# Mutating a minibinder against the B5 domain of phenylalanine-tRNA ligase

The target was the B5 domain of the phenylalanine-tRNA ligase beta subunit from Mycoplasma pneumoniae.

Target sequence: AFNRKIYLNFNQLRELIGVTKKQLNDHMIRNYLTSLGFKMENQIARAPAYRQDITVWQDISEELLKILDLNKIKE

Starting binder sequence: SHPPPTEAESRFMMRMLRKVRRQIARAPEEERRELEENASEIERLLRSGEMSLREAPASLLVIWLQAFVAAN

The predicted pose of the binder on its target:
């Protein structure tokens, strides 16, 4: 089962992370999120039901930052 | 140029590089050389002071994800 739809603006996500589209295209983002169990349809992401902590697009940006522990810098 | 990293900053830098290189090792053999060269270039720029520790995380994240996509 999957949570509610989260609409992603991939450019906004890249801007928050600090990368360009050439560096990190939409396919790479979808591929990674799919590997975490997300259901991806174009710009729509749905987290698996056991991830109730993921409700807004900023939670998804946090998942990308967690790869290298970058989310802890903002603390 | 940038001041030398503190001990804590060096440990953080090395942790990021280690995670990136671990992911590169999972990529197909034919793609590892370029990915390793890119990671080593980031490391060189950090050590020379040409790249700050504020700039490096995004570039390393890109390399990590490139390696991940290559492996999957």
């Amino acid at each position: 089962a999957f949570n509610r739809k989260i609409y992603l603006n991939f450019n906004q996500l890249r801007e928050l992370i600090g990368v360009t589209k050439k560096q990190l295209n939409d396919h790479m983002i979808r591929n990674y999120l799919t590997s975490l169990g997300f259901k991806m349809e174009n710009q729509i992401a749905r987290a698996p039901a056991y991830r109730q902590d993921i409700t807004v697009w900023q939670d998804i940006s946090e998942e990308l930052l967690k790869i290298l522990d970058l989310n802890k810098i903002k603390e | 140029s940038h001041p030398p990293p503190t001990e804590a900053e060096s440990r953080f830098m090395m942790r990021m590089l280690r995670k990136v290189r671990r992911q590169i090792a999972r990529a197909p053999e034919e793609e590892r050389r370029e990915l390793e060269e890119n990671a080593s270039e980031i490391e060189r720029l950090l050590r020379s002071g040409e790249m700050s520790l504020r700039e490096a995380p995004a570039s390393l994240l890109v390399i990590w994800l490139q390696a991940f996509v290559a492996a999957n």

Every structure and binding outcome here is a prediction, with no experimental measurement behind it.

## Candidate 1: Q66F

The Q66F variant showed greatly reduced predicted binding compared with the starting design. Q66, on the binder's third helix, had rested against target M28, but with phenylalanine there the complex could not be modelled reliably. Methionine often pairs well with aromatic rings, so the trouble may have been the ring's bulk or rigidity. The starting design remained the current lead.

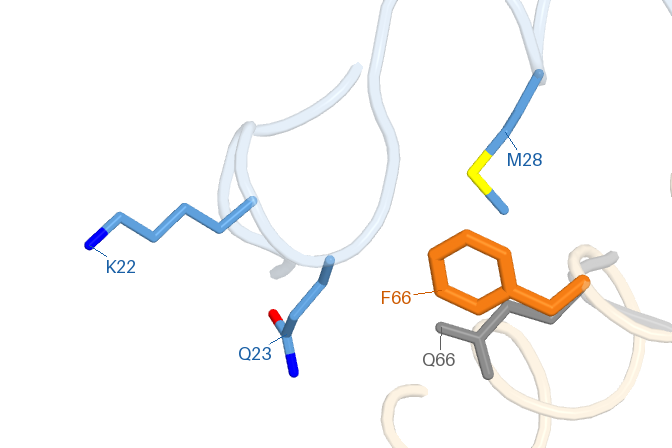
Q66F laid onto the earlier design's pose, with the old side chain in gray, the new one in orange, and target K22, Q23 and M28 in blue. Here and below, any dashes link polar atoms that lie close in one sampled model; some don't hold up in repeat predictions, and the text doesn't count them.

## Candidate 2: K19R and F68K

Introduced together, K19R and F68K were a major setback for predicted binding. In the lead, K19 on helix 1 lay against target L68 and formed a salt bridge with target D69, while F68 on helix 3 met target N31, Y32 and S35. The variant had no dependable bound arrangement and was dropped. Arginine preserved the charge at position 19, making the loss of the aromatic ring the more drastic change, though neither mutation was tested alone.

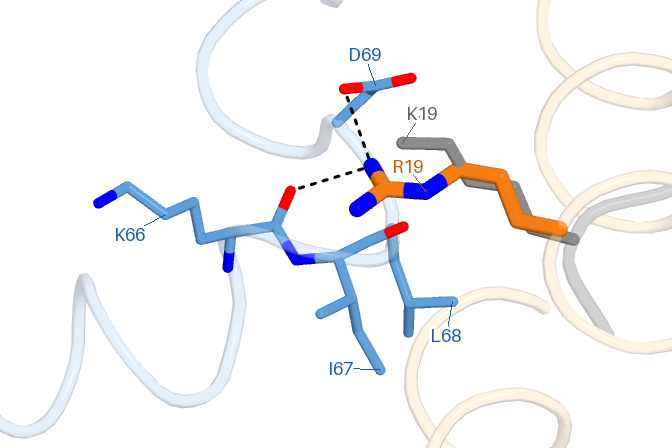
K19R beside target K66, I67, L68 and D69.

## Candidate 3: F68R

Under F68R alone, predicted binding was far worse, and the lead was kept. Phenylalanine had covered N31, Y32 and S35 on a target helix, whereas the arginine variant could not be placed with confidence. This patch probably suits an uncharged ring next to target Y32 better than a flexible, charged side chain.

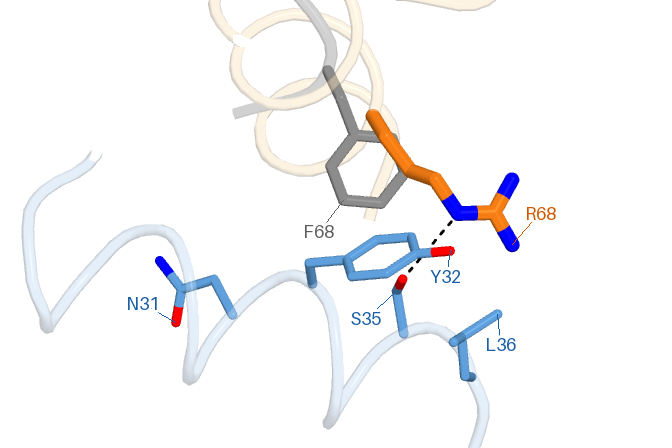
F68R with target N31, Y32, S35 and L36.

## Candidate 4: L65I

L65I amounted to a steep downgrade in computed binding and was set aside. L65 on helix 3 had sat among target L24, Y32 and I67, and no trustworthy complex emerged with isoleucine. The two side chains are the same size, but isoleucine branches closer to the backbone and favors helices less, so shape may have mattered as much as hydrophobicity.

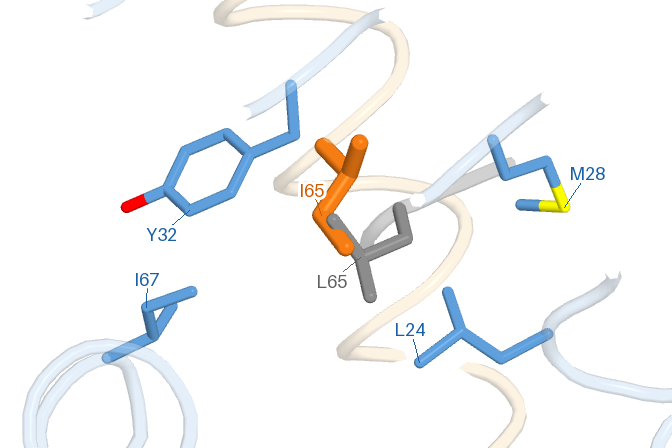
L65I among target L24, M28, Y32 and I67.

## Candidate 5: K19W

The K19W variant showed much weaker predicted binding and was not kept. Lysine had offered a hydrocarbon stem to target L68 and a positive tip to target D69. Tryptophan is bulkier and cannot form that salt bridge, either of which could explain the result, although its own contacts were too uncertain to read.

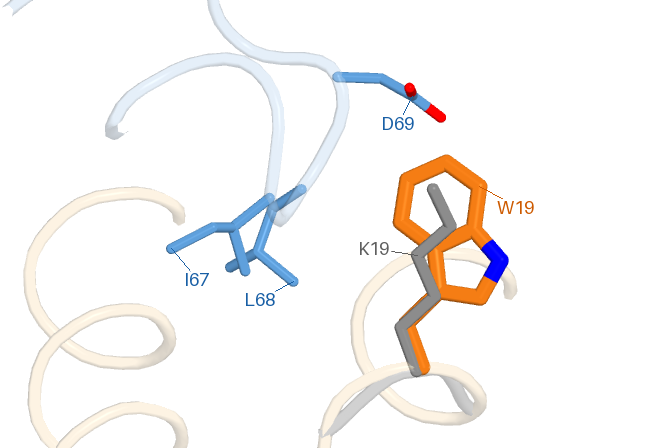
K19W overlaid on the earlier design's pose, near target I67, L68 and D69.

## Candidate 6: V62L

Placed in the current lead, V62L was a large setback for modelled binding. V62 on helix 3 had fitted against V19 and Q23 in a target loop. Leucine added just one carbon, yet the binder no longer docked convincingly, suggesting little room for a longer side chain. Valine stayed.

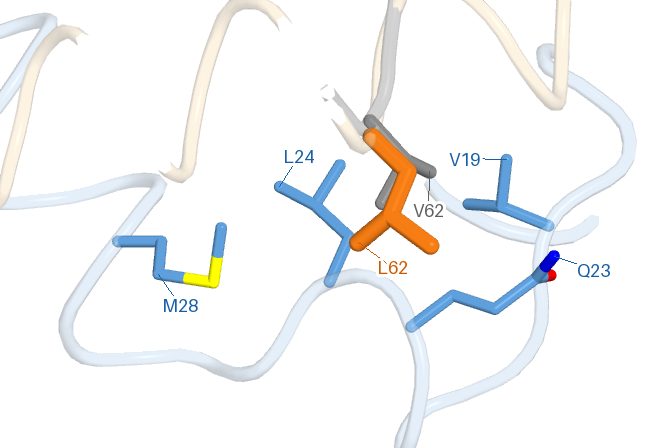
V62L laid onto the earlier design's pose, with target V19, Q23, L24 and M28.

## Candidate 7: V62G and W64Y

With V62G and W64Y, binding was predicted to be far worse, and the pair was discarded. On helix 3, V62 had contacted target V19 and Q23, and W64 had spanned target Y32 and I67. The variant gave no reliable model of the complex. Both mutations removed nonpolar surface, and glycine may also have loosened the helix, but their effects could not be separated.

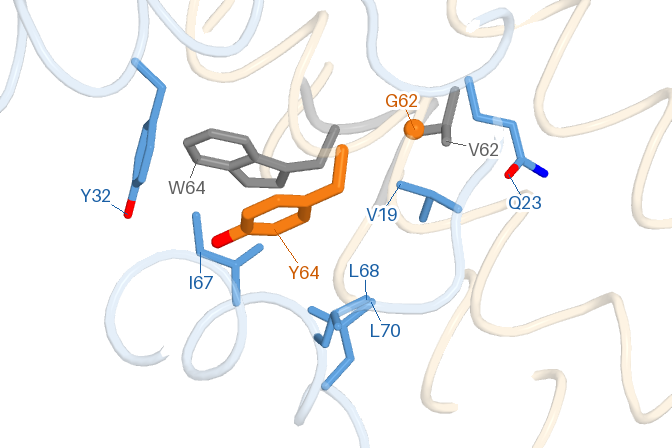
W64Y and V62G with target residues including V19, Q23, Y32 and I67.

## Candidate 8: F12R and S59M

Think of F12R with S59M as an upgrade to predicted binding. F12 on helix 1 had touched target L70 and I73, whereas R12 made no consistent contact in this model. On helix 3 the reverse happened: S59 had lacked a stable partner, and M59 reached target Q23.

Methionine's length may have extended the interface, while arginine may have suited a partly exposed site. Neither could be credited alone, and both were carried into the new lead.

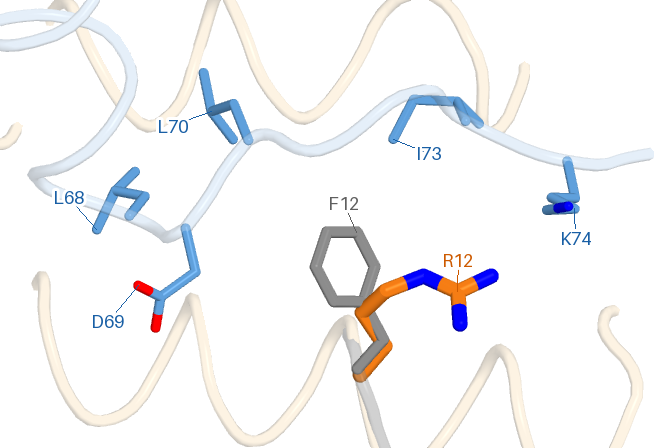
F12R near target L68, D69, L70, I73 and K74.

## Candidate 9: K19I and R54L

The variant carrying K19I and R54L showed sharply reduced predicted binding, so the lead stood. I19 still touched target L68, but the salt bridge to target D69 was gone, and binder V20 and L61 both lost contact with L68. Position 54 on helix 3 had no lasting contact as either arginine or leucine. The result was consistent with a need for the lysine's charge, although R54L could have contributed.

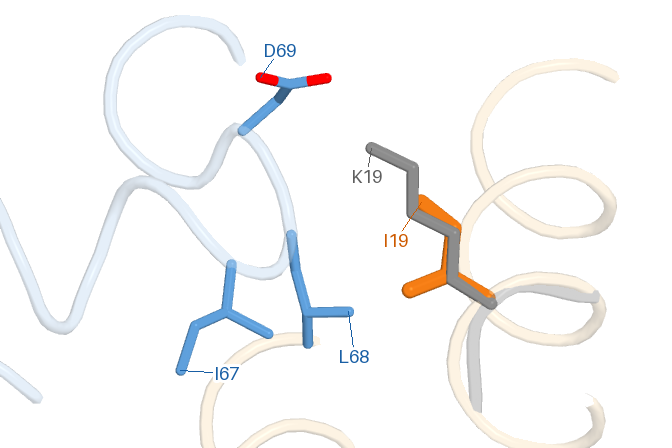
K19I next to target I67, L68 and D69.

## Candidate 10: M13F

Introduced into the current lead, M13F was an improvement for predicted binding and was carried forward. Neither methionine nor phenylalanine at this helix 1 position engaged the target steadily, but binder M59 gained a contact with target V19. The ring might have adjusted how the binder's helices sat together; direct contacts at position 13 did not explain the gain.

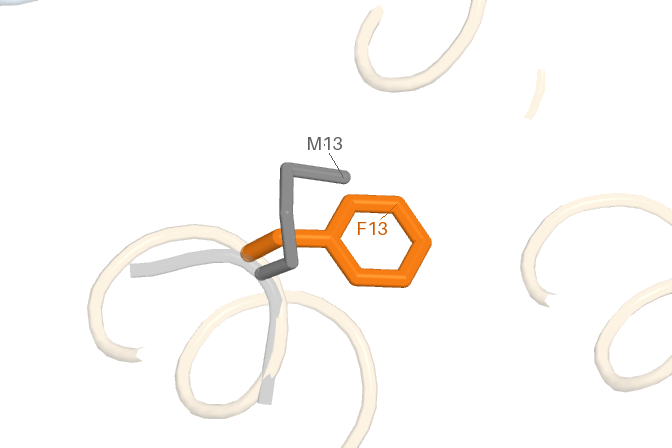
M13F, with no target residue near enough to be drawn.

## Candidate 11: V62G and F68E

Under V62G and F68E, computed binding was much worse, and neither was retained. Glycine removed the side chain that had met target V19 and Q23, and glutamate put a negative charge where a ring had met target N31, Y32 and S35. No credible binding mode remained. The result fitted the apparent preference for nonpolar residues at both positions, without showing which mattered more.

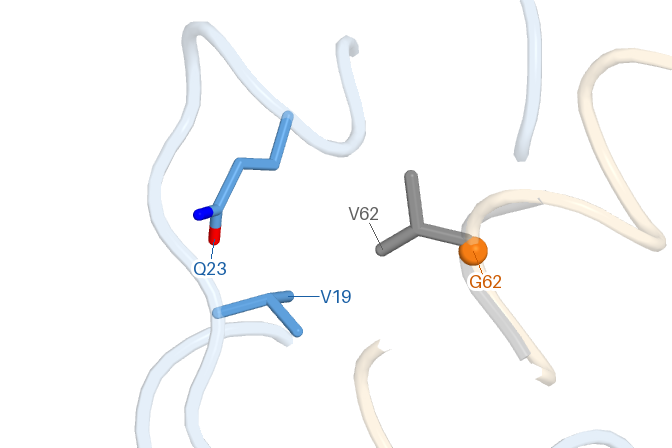
V62G superimposed on the earlier design's pose, beside target V19 and Q23.

## Candidate 12: M59G and L61W

M59G with L61W was a severe downgrade to predicted binding, leaving the lead unchanged. M59 had contacted target V19 and Q23, while L61, also on helix 3, had nestled among target I17, I67, L68 and L70. The variant's placement on the target was uncertain. Tryptophan may have overfilled that hydrophobic cluster, and glycine may have cost both contact area and helix stability.

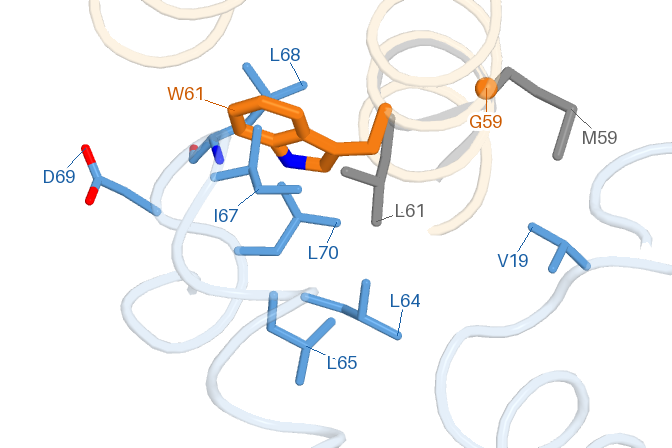
L61W and M59G laid onto the earlier design's pose, with target residues including V19, I67, L68 and L70.

## Candidate 13: A58G and W64Y

The A58G and W64Y variant showed far poorer modelled binding and was rejected. A58 on helix 3 had only grazed target I17, G18, V19 and L70, and glycine still brushed all but G18. Y64 kept tryptophan's contact with target I67 but lost the one with Y32.

Neighboring contacts shifted too. Binder M59 and V62 lost target V19, and binder L65 lost target I67, while V62 gained target L24 and binder V69 gained target Y32. A smaller ring, a more flexible helix or both may have changed how helix 3 was seated.

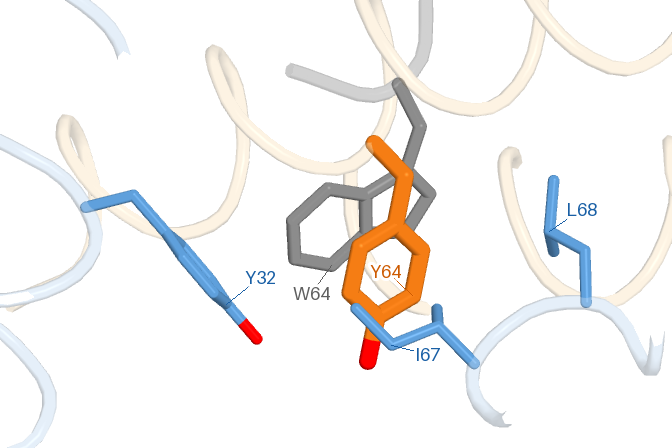
W64Y with target Y32, I67 and L68.

## Candidate 14: L61M

On its own, L61M was a major setback for expected binding, and leucine was retained. L61 had contacted target I17, I67, L68 and L70, but the methionine variant yielded no well-defined complex. Since both residues are hydrophobic, this site seemed to prefer leucine's compact, branched shape to a longer, more flexible chain.

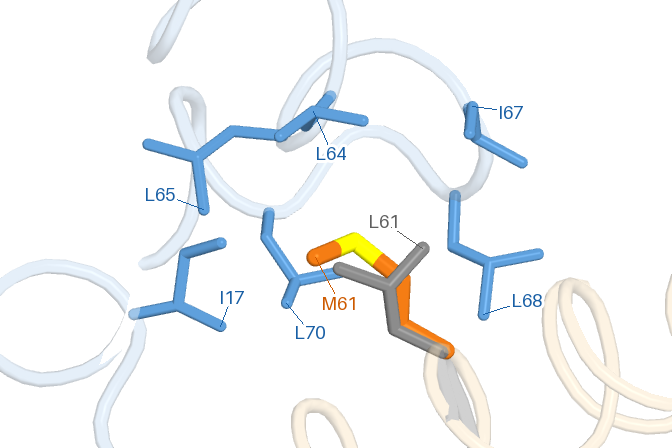
L61M overlaid on the earlier design's pose, among target residues including I17, I67, L68 and L70.

## Candidate 15: P57F and Q66W

With P57F and Q66W, predicted binding was far worse, and the lead did not change. On helix 3, P57 had leaned on target L70 and Q66 on target M28. With large rings at both positions, the binder could not be docked reliably. Crowding was a plausible cause, as with Q66F, but the effect of P57F alone was unknown.

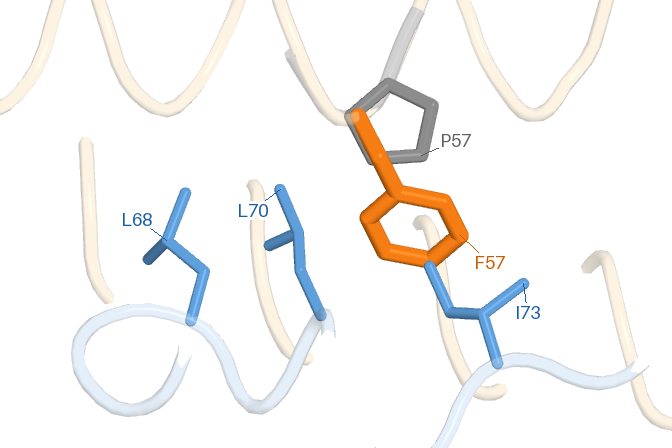
P57F laid onto the earlier design's pose, near target L68, L70 and I73.

## Candidate 16: A58D and Q66T

Think of A58D with Q66T as a large downgrade to computed binding. The bound arrangement became uncertain, and neither mutation was kept. A58 had lain close to target I17, G18, V19 and L70, a mostly nonpolar setting where burying aspartate would probably be costly. Threonine replaced the glutamine beside target M28 with a shorter residue less suited to a helix, so either change could have been responsible.

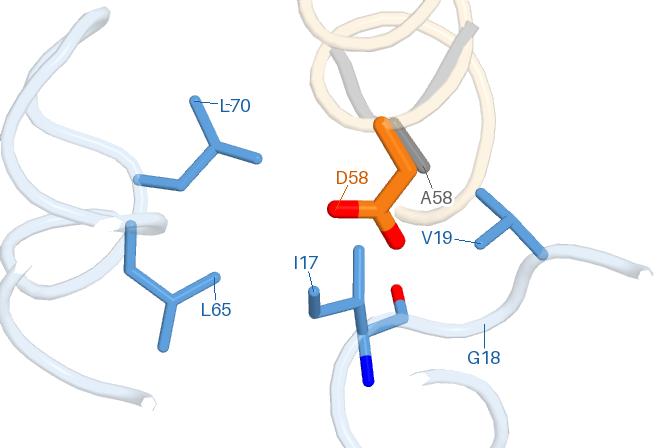
A58D superimposed on the earlier design's pose, with target I17, G18, V19, L65 and L70.

## Candidate 17: P57A and V69G

The P57A and V69G variant showed improved predicted binding and became the current lead. A57 preserved proline's contact with target L70. Farther along helix 3, V69 had contacted target M28 and N31, whereas G69 only skimmed N31.

Elsewhere, binder L53 gained a contact with target I73, and binder R54 formed hydrogen bonds to the backbone of target L16 and I17. Binder L65 lost target I67, and binder Q66 lost target M28. Replacing proline may have let the early part of helix 3 settle closer to the target, outweighing losses at the other end, but the two mutations were not tested separately.

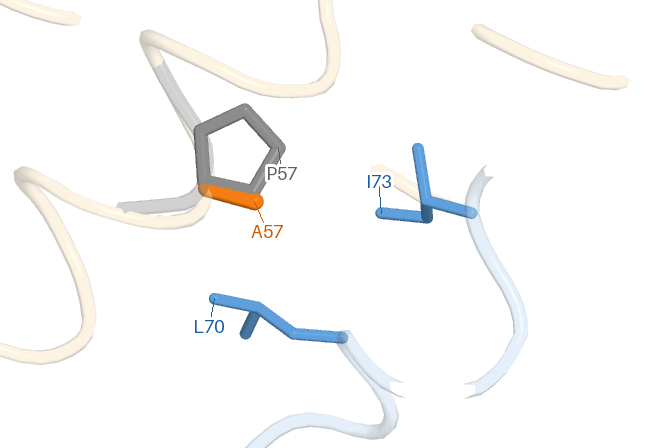
P57A beside target L70 and I73.

## Candidate 18: R54F and L65V

Introduced into this lead, R54F and L65V were a heavy setback for predicted binding and were not adopted. R54 had hydrogen-bonded to the backbone of target L16 and I17 and lain against target I73 and E75, while binder L65 had met target L24 and Y32. The new contacts could not be established. Phenylalanine's ring cannot donate those hydrogen bonds, and valine branches near the backbone as isoleucine did in L65I, so both mutations were plausible causes.

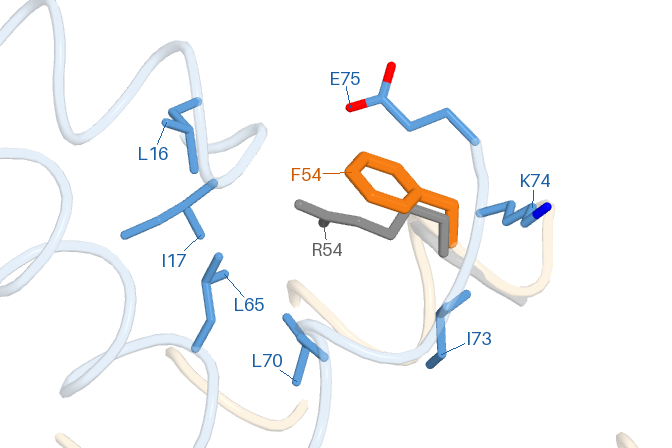
R54F laid onto the earlier design's pose, with target residues including L16, I17, I73 and E75.

## The final design: F12R, M13F, P57A, S59M and V69G

Candidate 17 was the best design overall. Its predicted binding was far better than that of the starting design, and its interface was modelled with confidence.

Final binder sequence: SHPPPTEAESRRFMRMLRKVRRQIARAPEEERRELEENASEIERLLRSGEMSLREAAAMLLVIWLQAFGAAN

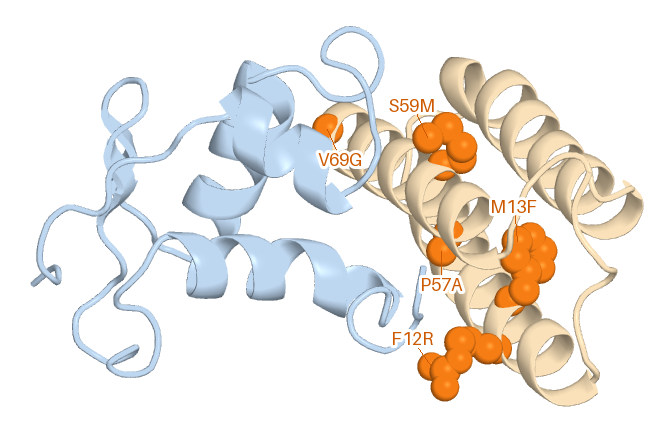
The whole final complex, with the target in pale blue, the binder in pale orange, and side chains that differ from the start as orange spheres.

## What the predictions favored for this target

The predictions favored a closely fitted hydrophobic face on binder helix 3. Leucine at 61 met target I67 and L70, valine at 62 met target V19 and Q23, and leucine at 65 met target L24 and Y32. Even conservative single mutations at these three positions were strongly disfavored. Two binder aromatics flanked target Y32, with W64 also reaching target I67 and F68 reaching target S35.

Two positive side chains supplied polar contacts. Binder K19 paired with target D69, and binder R54 hydrogen-bonded to the backbone of target L16 and I17. Binder M16, K19 and V20 covered target L68, while binder R12, M16 and L53 touched target I73 in the final model.

The predicted gains came from around this core: methionine at 59 together with arginine at 12, phenylalanine at 13 away from the target, and alanine at 57 together with glycine at 69. The predictions argued against reshaping binder positions 61, 62 or 65, placing a charge at 68, replacing the lysine at 19, or adding an aromatic ring at 66. Tyrosine at 64, aspartate at 58, glycine at 58, 59 or 62, phenylalanine at 57 and nonpolar residues at 54 also looked unfavorable, though that evidence came only from paired mutations.